# Minibinder variants against translation initiation factor 5A

The target is archaeal translation initiation factor 5A.

Target sequence: MTKKPVEVKTLKVGKYVVLDDHPCRIVNIQISSPGKHGSAKAKIDAIGLFDGQKRQTVKPVDAKIDIPIIEKKSAQVLAITKDIVQLMDLETYETFELPKPPELEGKLVEGGEVEYIQSLGYQKIARVK

Starting binder sequence: SQRDIRKFKGEVDYYIGKGQTLARLVDQAKDAGDDVMARAYFAEYMITTLKAIMAEVDLQEAKARQ

Modelled complex:
């Protein structure tokens, strides 16, 4: 399971939503009063967790919308290049590559362990262990 | 432990609040045409969001150990 439906009215700023198949963090919600012939609508602004892209949707407050499952996983650092970190997941032993995060420059060590987040098939190095 | 839960709750609140402030600062810098500061605030926003996620996961793990 990578995502699950919730009612739009349960969403809060700082929580997560799936928009355009991307996990996003909500930065703004505005509820409008219904017009003569409509139901209340929520305008949701969010920023993609992995791509940083701003996304927007408008949904009735009682509609369903997906929220992402976000996982913390552990990996061993196999190699570090200028732009890329090669990793091996410590549960599955699969190897993969992720962009080297600039904020971890100098903290990554070959043979060391990191934590990464995974959601909807996207991955990002989060923290050195 | 209850101490760990209190610690991680504080971190979640801190990073969520910091992220909201940074998102506002990005918008203000863009409105002022200050692309350098807009990019700097946005980079910090993305880092802060990741720290909030990690604090949220740490909190859930600490609660599961109770």
């Amino acid at each position: 399971m990578t995502k699950k439906p919730v009612e739009v009215k349960t969403l809060k700023v700082g929580k997560y939503v799936v928009l355009d198949d991307h996990p996003c963090r909500i930065v703004n919600i505005q509820i409008s009063s219904p017009g003569k012939h409509g139901s209340a609508k929520a305008k949701i602004d969010a920023i993609g967790l992995f791509d940083g892209q701003k996304r927007q949707t408008v949904k009735p407050v009682d509609a369903k919308i997906d929220i992402p499952i976000i996982e913390k996983k552990s990996a061993q650092v196999l190699a570090i290049t200028k732009d890329i970190v090669q990793l091996m997941d410590l549960e599955t032993y699969e190897t993969f590559e992720l962009p080297k995060p600039p904020e971890l420059e100098g903290k990554l060590v070959e043979g060391g362990e990191v934590e990464y987040i995974q959601s909807l098939g996207y991955q990002k190095i989060a923290r050195v262990k | 432990s209850q101490r760990d839960i209190r610690k991680f709750k504080g971190e979640v609140d801190y990073y969520i609040g910091k992220g909201q402030t940074l998102a506002r600062l990005v918008d203000q810098a863009k409105d002022a045409g200050d692309d350098v500061m807009a990019r700097a605030y946005f980079a910090e926003y993305m880092i802060t969001t990741l720290k909030a996620i990690m604090a949220e996961v740490d909190l859930q793990e600490a609660k599961a150990r109770q």

All structures and effects on binding described here are computational predictions, not experimental measurements.

## The middle of helix 2

The first variant, Phe42Ser/Ile47Lys/Leu50Lys, is strongly disfavored by the calculation relative to the starting binder. Originally, Phe42 rests against target Ile47 and Gly52, binder Ile47 against target Glu103, and Leu50 against target Ile117, Lys124 and Ala126. The variant cannot be placed reliably on the target. Losing so much nonpolar surface is a likely cause, though no single replacement can be blamed.

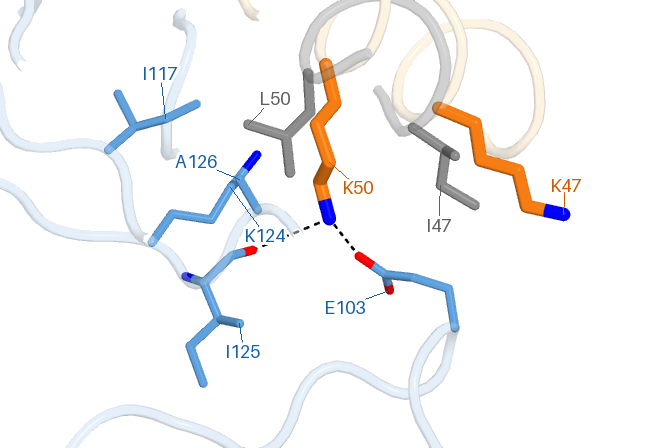
Leu50Lys and Ile47Lys near target Glu103, Ile117, Lys124 and Ala126, with old side chains gray, new ones orange and target residues blue. Only one of the repeated predictions is pictured each time, with dashes for its possible hydrogen bonds; some don't hold up in repeat predictions, and the text doesn't count them.

Ala40Arg makes little difference to the calculation. Neither alanine nor arginine keeps a contact with the target from this helix 2 position, so the added charge appears to have no partner.

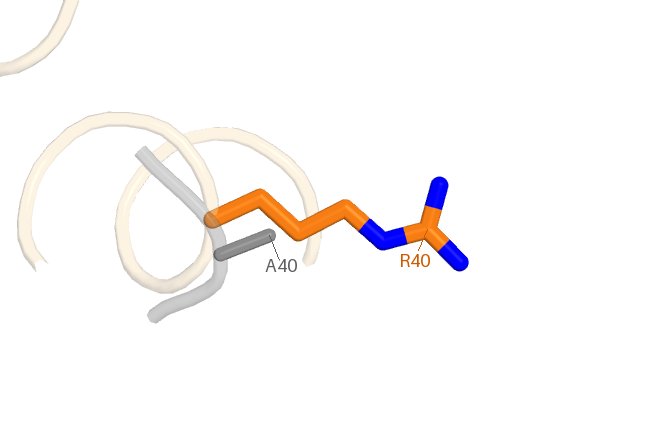
Ala40Arg, with no target residue near enough to draw.

The calculation strongly disfavors Leu50Ala. Leucine spans target Ile117, Lys124 and Ala126, whereas alanine reaches only Ala126. Binder Met54 picks up target Ile117, but this does not make up the loss. The starting design, which remains the current lead, seems to depend on the packing that leucine supplies.

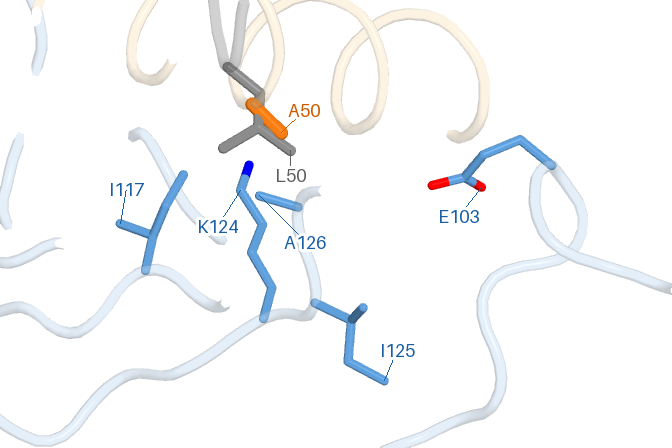
Leu50Ala beside target Ile117, Lys124 and Ala126.

## The C-terminal part of helix 2 and the periphery

Val57Leu is favored and becomes the current lead. Valine touches only target Lys72, while leucine keeps that contact and extends to target Ile70. The extra carbon probably lets it cover more nonpolar surface, on both the isoleucine and the hydrocarbon stem of the lysine.

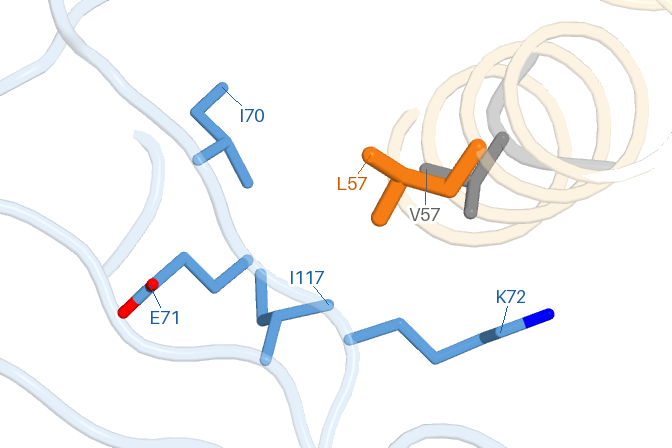
Val57Leu with target Ile70, Glu71, Lys72 and Ile117.

With Val36Ala, predicted binding is essentially unchanged. This position lies early in helix 2 and holds no lasting contact with the target before or after the side chain is trimmed.

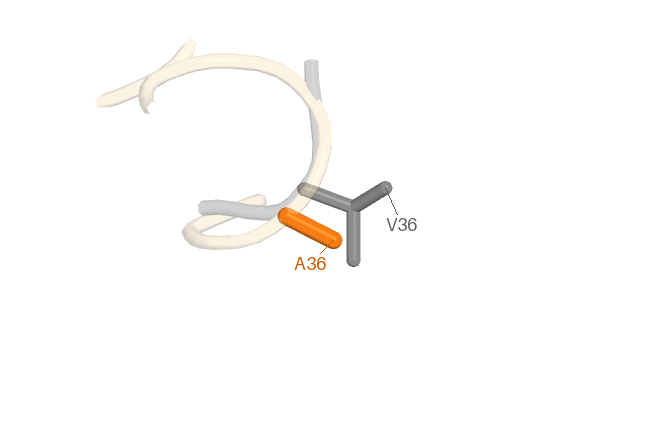
Val36Ala, with no target residue within drawing range.

Lys63Glu is likewise neither favored nor disfavored. It reverses a charge near the binder's C terminus, but neither side chain engages the target, which may be why the sign does not matter.

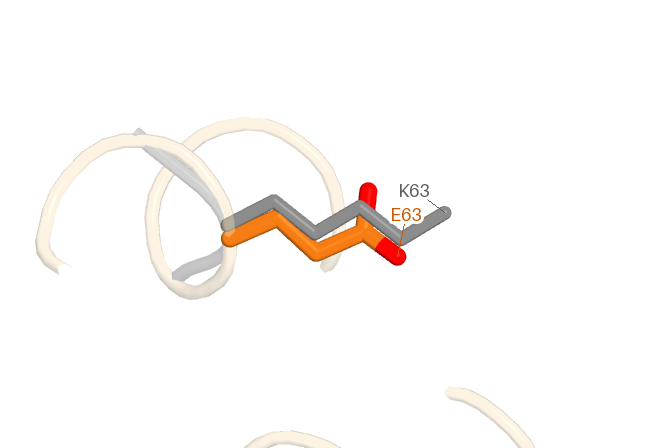
Lys63Glu, without any target residue close enough to show.

Glu56Arg is disfavored by the calculation. Glutamate lies against target Tyr16 and forms a hydrogen bond with it, while arginine retains only the packing. A carboxylate readily accepts a hydrogen bond from a tyrosine hydroxyl and an arginine side chain does not, so the lost bond is a plausible cause.

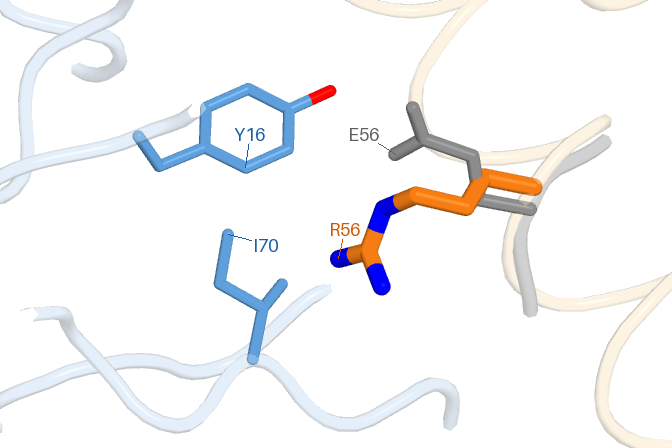
Glu56Arg next to target Tyr16 and Ile70.

The combination Ile53Gln/Met54Tyr/Asp58Trp is heavily disfavored. In the current lead, Ile53 sits among target Tyr16, Leu49 and Ile117, and Met54 meets target Lys72, Glu115, Ala126 and Arg127. Binder Asp58 forms salt bridges with that same lysine and arginine. No dependable bound arrangement emerges for the variant. A polar group in a nonpolar patch, crowding by two rings and the missing charge could each contribute.

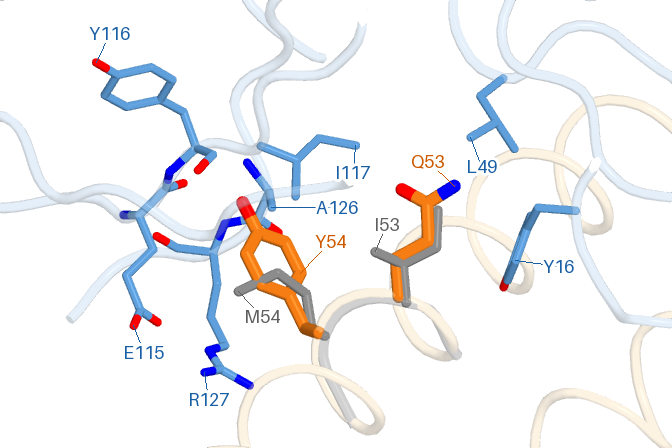
Met54Tyr and Ile53Gln laid onto the earlier design's pose, among target Tyr16, Leu49, Glu115, Ile117, Ala126 and Arg127.

The calculation disfavors Leu57Tyr, so leucine stays. Tyrosine keeps the contacts with target Ile70 and Lys72, adds Glu71, and hydrogen bonds to the backbone of Ile70 and Glu71. Elsewhere, however, binder Asp58 loses its salt bridge to target Lys72, and binder Met46 leaves target Leu49. Accommodating the ring may cost more than its new bonds return.

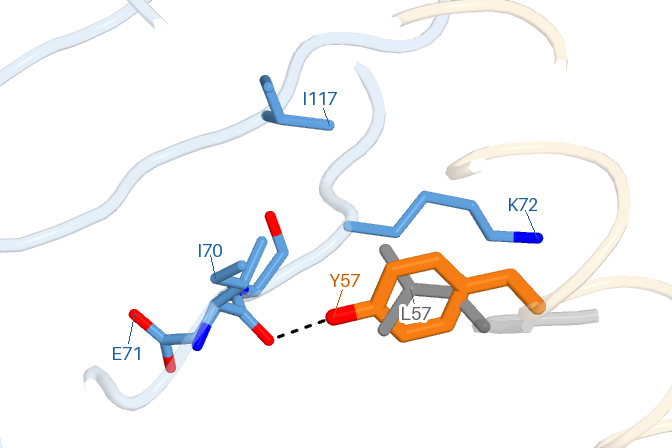
Leu57Tyr alongside target Ile70, Glu71 and Lys72.

## Helix 1 and the central turns of helix 2

Gln20Lys comes out about level with the current lead. Glutamine, on helix 1, only grazes target Val13, and lysine finds no consistent partner, so little is given up or gained.

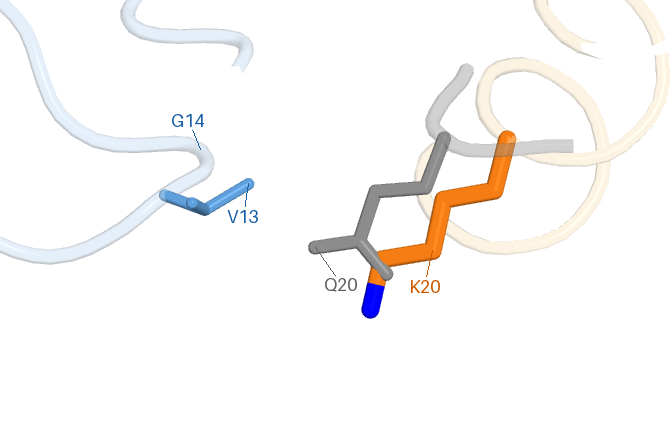
Gln20Lys near target Val13 and Gly14.

Thr49Asp is favored by the calculation and is carried forward. Threonine just brushes target Arg25 and Leu49, whereas aspartate settles against Arg25 and forms a salt bridge. Helix 1 also engages, with Ile16 meeting target Arg25 and Asp27 pairing with target Lys54. These gains appear to outweigh the contacts lost between binder Phe42 and target Ile47 and between binder Met46 and target Leu49.

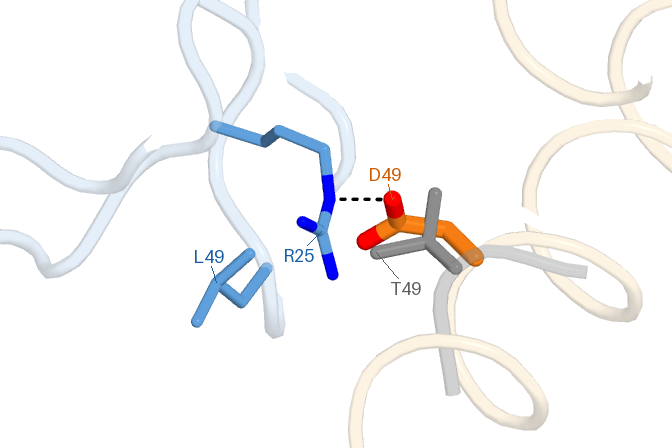
Thr49Asp with target Arg25 and Leu49.

Next, Tyr45Trp/Met46Leu/Ala52Asp is strongly disfavored. Beforehand, Tyr45 lies on target Ile47, Met46 covers target Gly52, and Ala52 is at the edge of target Arg25. The variant's placement is too uncertain for new contacts to be read, so the effects of the larger ring, the branched chain and the added acid cannot be separated.

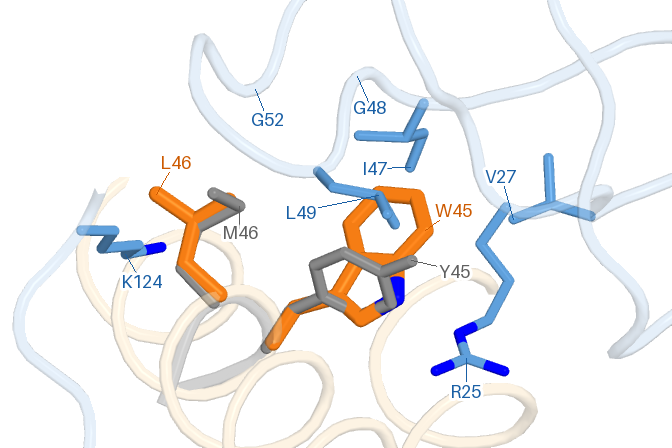
Met46Leu and Tyr45Trp laid onto the earlier design's pose, near target Arg25, Ile47, Leu49 and Gly52.

Leu50Ala, now made in the current lead, leaves the calculated result about the same and is not kept. Alanine gives up target Ala126 and only skims Ile117 and Lys124, while binder Met54 again reaches target Ile117. The same replacement is very costly in the starting design, which suggests that Leu57 and Asp49 between them have made the interface less reliant on this position.

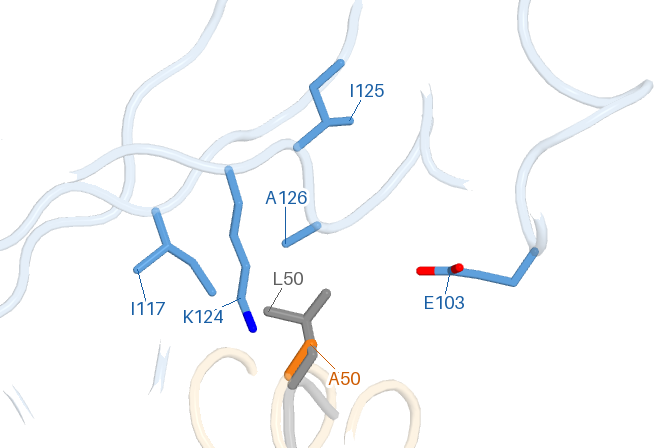
Leu50Ala among target Glu103, Ile117, Lys124 and Ala126.

Gln20Met/Phe42Leu/Leu50Ala is favored by the calculation, and all three replacements enter the current lead. Where glutamine touches only target Val13, methionine stretches across Val13, Arg25 and Val27. Leu42 has a lighter contact with target Gly52 than phenylalanine does, and Ala50 again sheds most of leucine's packing. Binder Ala23, Met46 and Met54 gain target Val27, Phe50 and Ile117, respectively. Broader nonpolar contact from helix 1 is a reasonable explanation, but no variant separates Gln20Met from Phe42Leu.

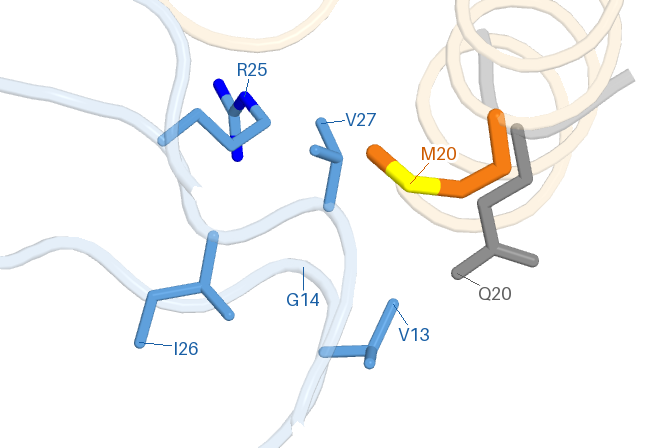
Gln20Met beside target Val13, Arg25 and Val27.

## The contact face along helix 2 and its charged edges

Tyr45Gly/Asp49Ser/Ile53Met is disfavored by a wide margin. Glycine abandons target Ile47 and may also loosen the helix. Serine hydrogen bonds to target Arg25 but cannot form the salt bridge. Met53 keeps isoleucine's partners and adds target Ile70, and binder Met46 regains target Leu49. On helix 1, though, Met20 loses target Arg25 and Ala23 loses target Val27. Together the losses seem to dominate.

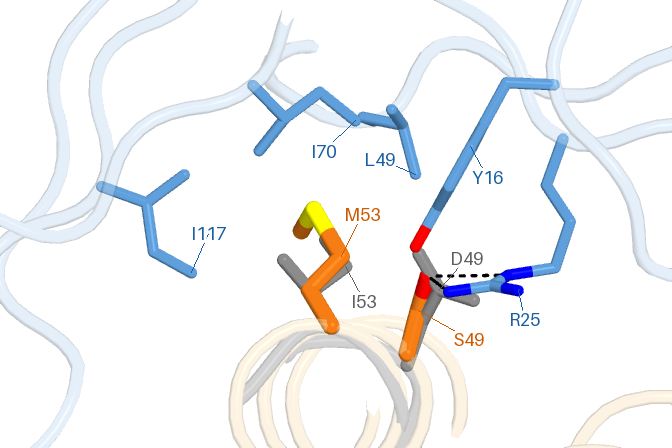
Ile53Met and Asp49Ser with target Tyr16, Arg25, Leu49, Ile70 and Ile117.

Leu42Gln/Ile47Val/Asp49Trp is also strongly disfavored. Gln42 gains a hydrogen bond to the backbone of target Gly52, and Val47 preserves the contact with target Glu103. Tryptophan still lies against target Arg25 but offers it no countercharge, while binder Ala23 and Leu57 part from target Val27 and Ile70. The missing salt bridge and a shift around the bulky ring are plausible causes, although Asp49Trp is not tested alone.

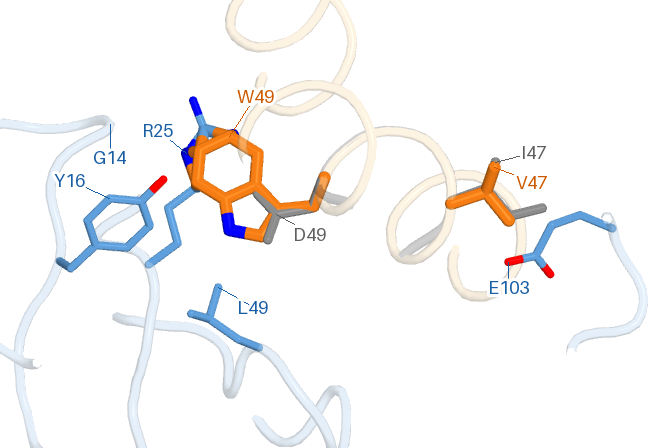
Asp49Trp and Ile47Val near target Tyr16, Arg25, Leu49 and Glu103.

For Ala50Val/Ala52Leu/Asp58Glu, the calculation shows no clear preference, and the current lead stands. Val50 contacts target Lys124 and Ala126, and Leu52 sits more fully on target Arg25 than alanine does, but binder Ile16 loses that arginine. Glu58 keeps the salt bridge to target Arg127, drops the one to Lys72, and approaches the like charge of target Glu115. Gains and losses may cancel.

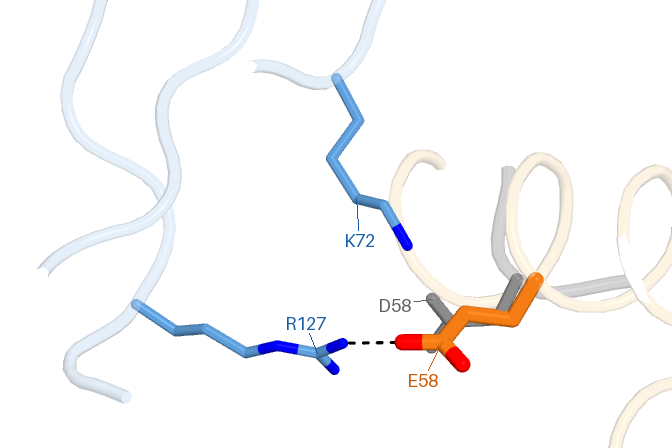
Asp58Glu with target Lys72 and Arg127.

Ala50Met is neutral in the calculation and is not adopted. Methionine restores packing against target Ile117, Lys124 and Ala126, but binder Met54 loses target Ile117 and binder Met46 loses target Phe50. Refilling this space seems mostly to redistribute contacts.

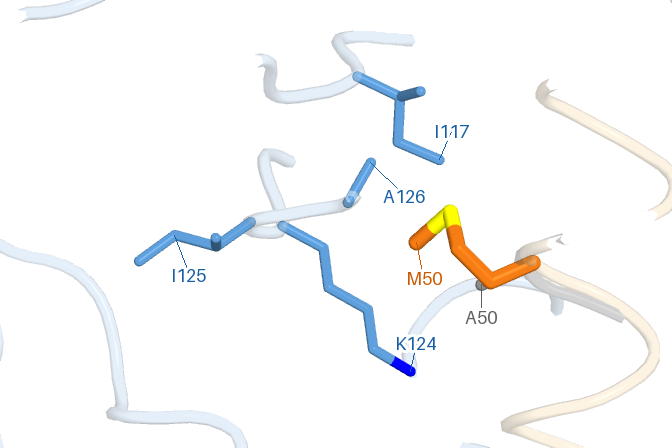
Ala50Met next to target Ile117, Lys124 and Ala126.

Asp27Asn/Glu56Asp/Glu61Asp is neither favored nor disfavored. Asn27 trades the salt bridge with target Lys54 for a faint touch. Position 56 has only marginal contact with target Tyr16 as either acid, and Asp61 still pairs with target Lys72. The Lys54 bridge therefore looks dispensable, at least in this combination.

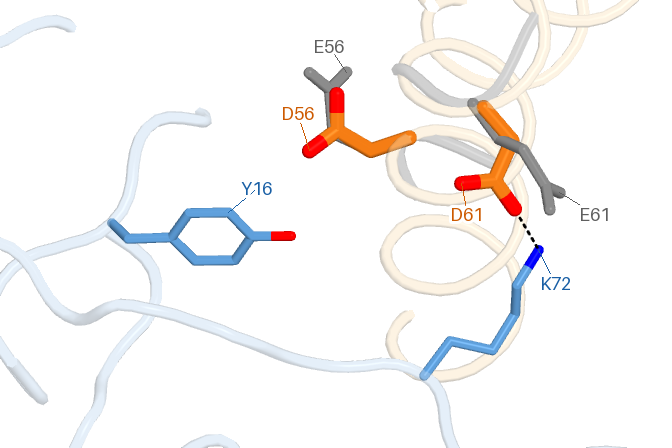
Glu56Asp and Glu61Asp beside target Tyr16 and Lys72.

## The whole interface

The best design overall carries Gln20Met/Phe42Leu/Thr49Asp/Leu50Ala/Val57Leu. The calculation strongly favors it over the starting binder, and its interface is predicted with confidence.

Final binder sequence: SQRDIRKFKGEVDYYIGKGMTLARLVDQAKDAGDDVMARAYLAEYMITDAKAIMAELDLQEAKARQ

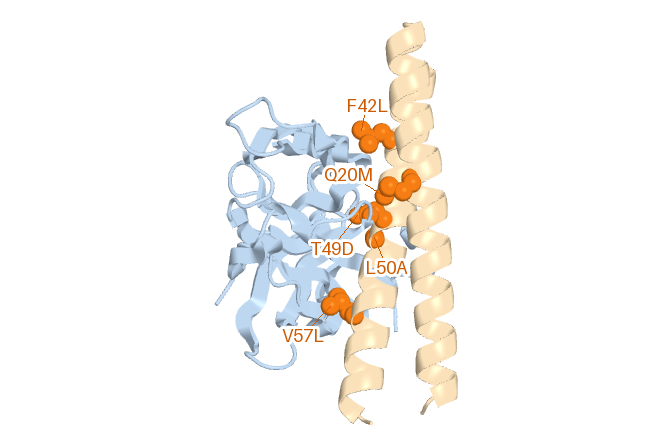
The final complex, with the target pale blue, the binder pale orange and side chains that differ from the start as orange spheres.

The predictions favor a largely nonpolar face on helix 2, with acids placed opposite the target's basic residues. Binder Tyr45, Met46, Ile47, Ile53 and Met54 supply much of the packing, although they are only replaced in groups and their individual worth is unknown. Position 57 does best with leucine, which reaches target Ile70 and Lys72. Among the acids, binder Asp49 opposite target Arg25 has direct support from a single replacement. Asp58 pairs with target Lys72 and Arg127, and Glu61 with that same lysine. On helix 1, the favored design sets nonpolar Ile16, Met20 and Ala23 against the patch formed by target Val13, Arg25 and Val27.

The calculation argues against arginine at binder position 56, tyrosine at 57, and combinations that remove the charge at 49 or make the packing face more polar. Position 50 depends on context: leucine is far preferable to alanine at the start, but alanine serves once other contacts are in place. Replacements away from the interface, at binder positions 36, 40 and 63, offer no predicted gain.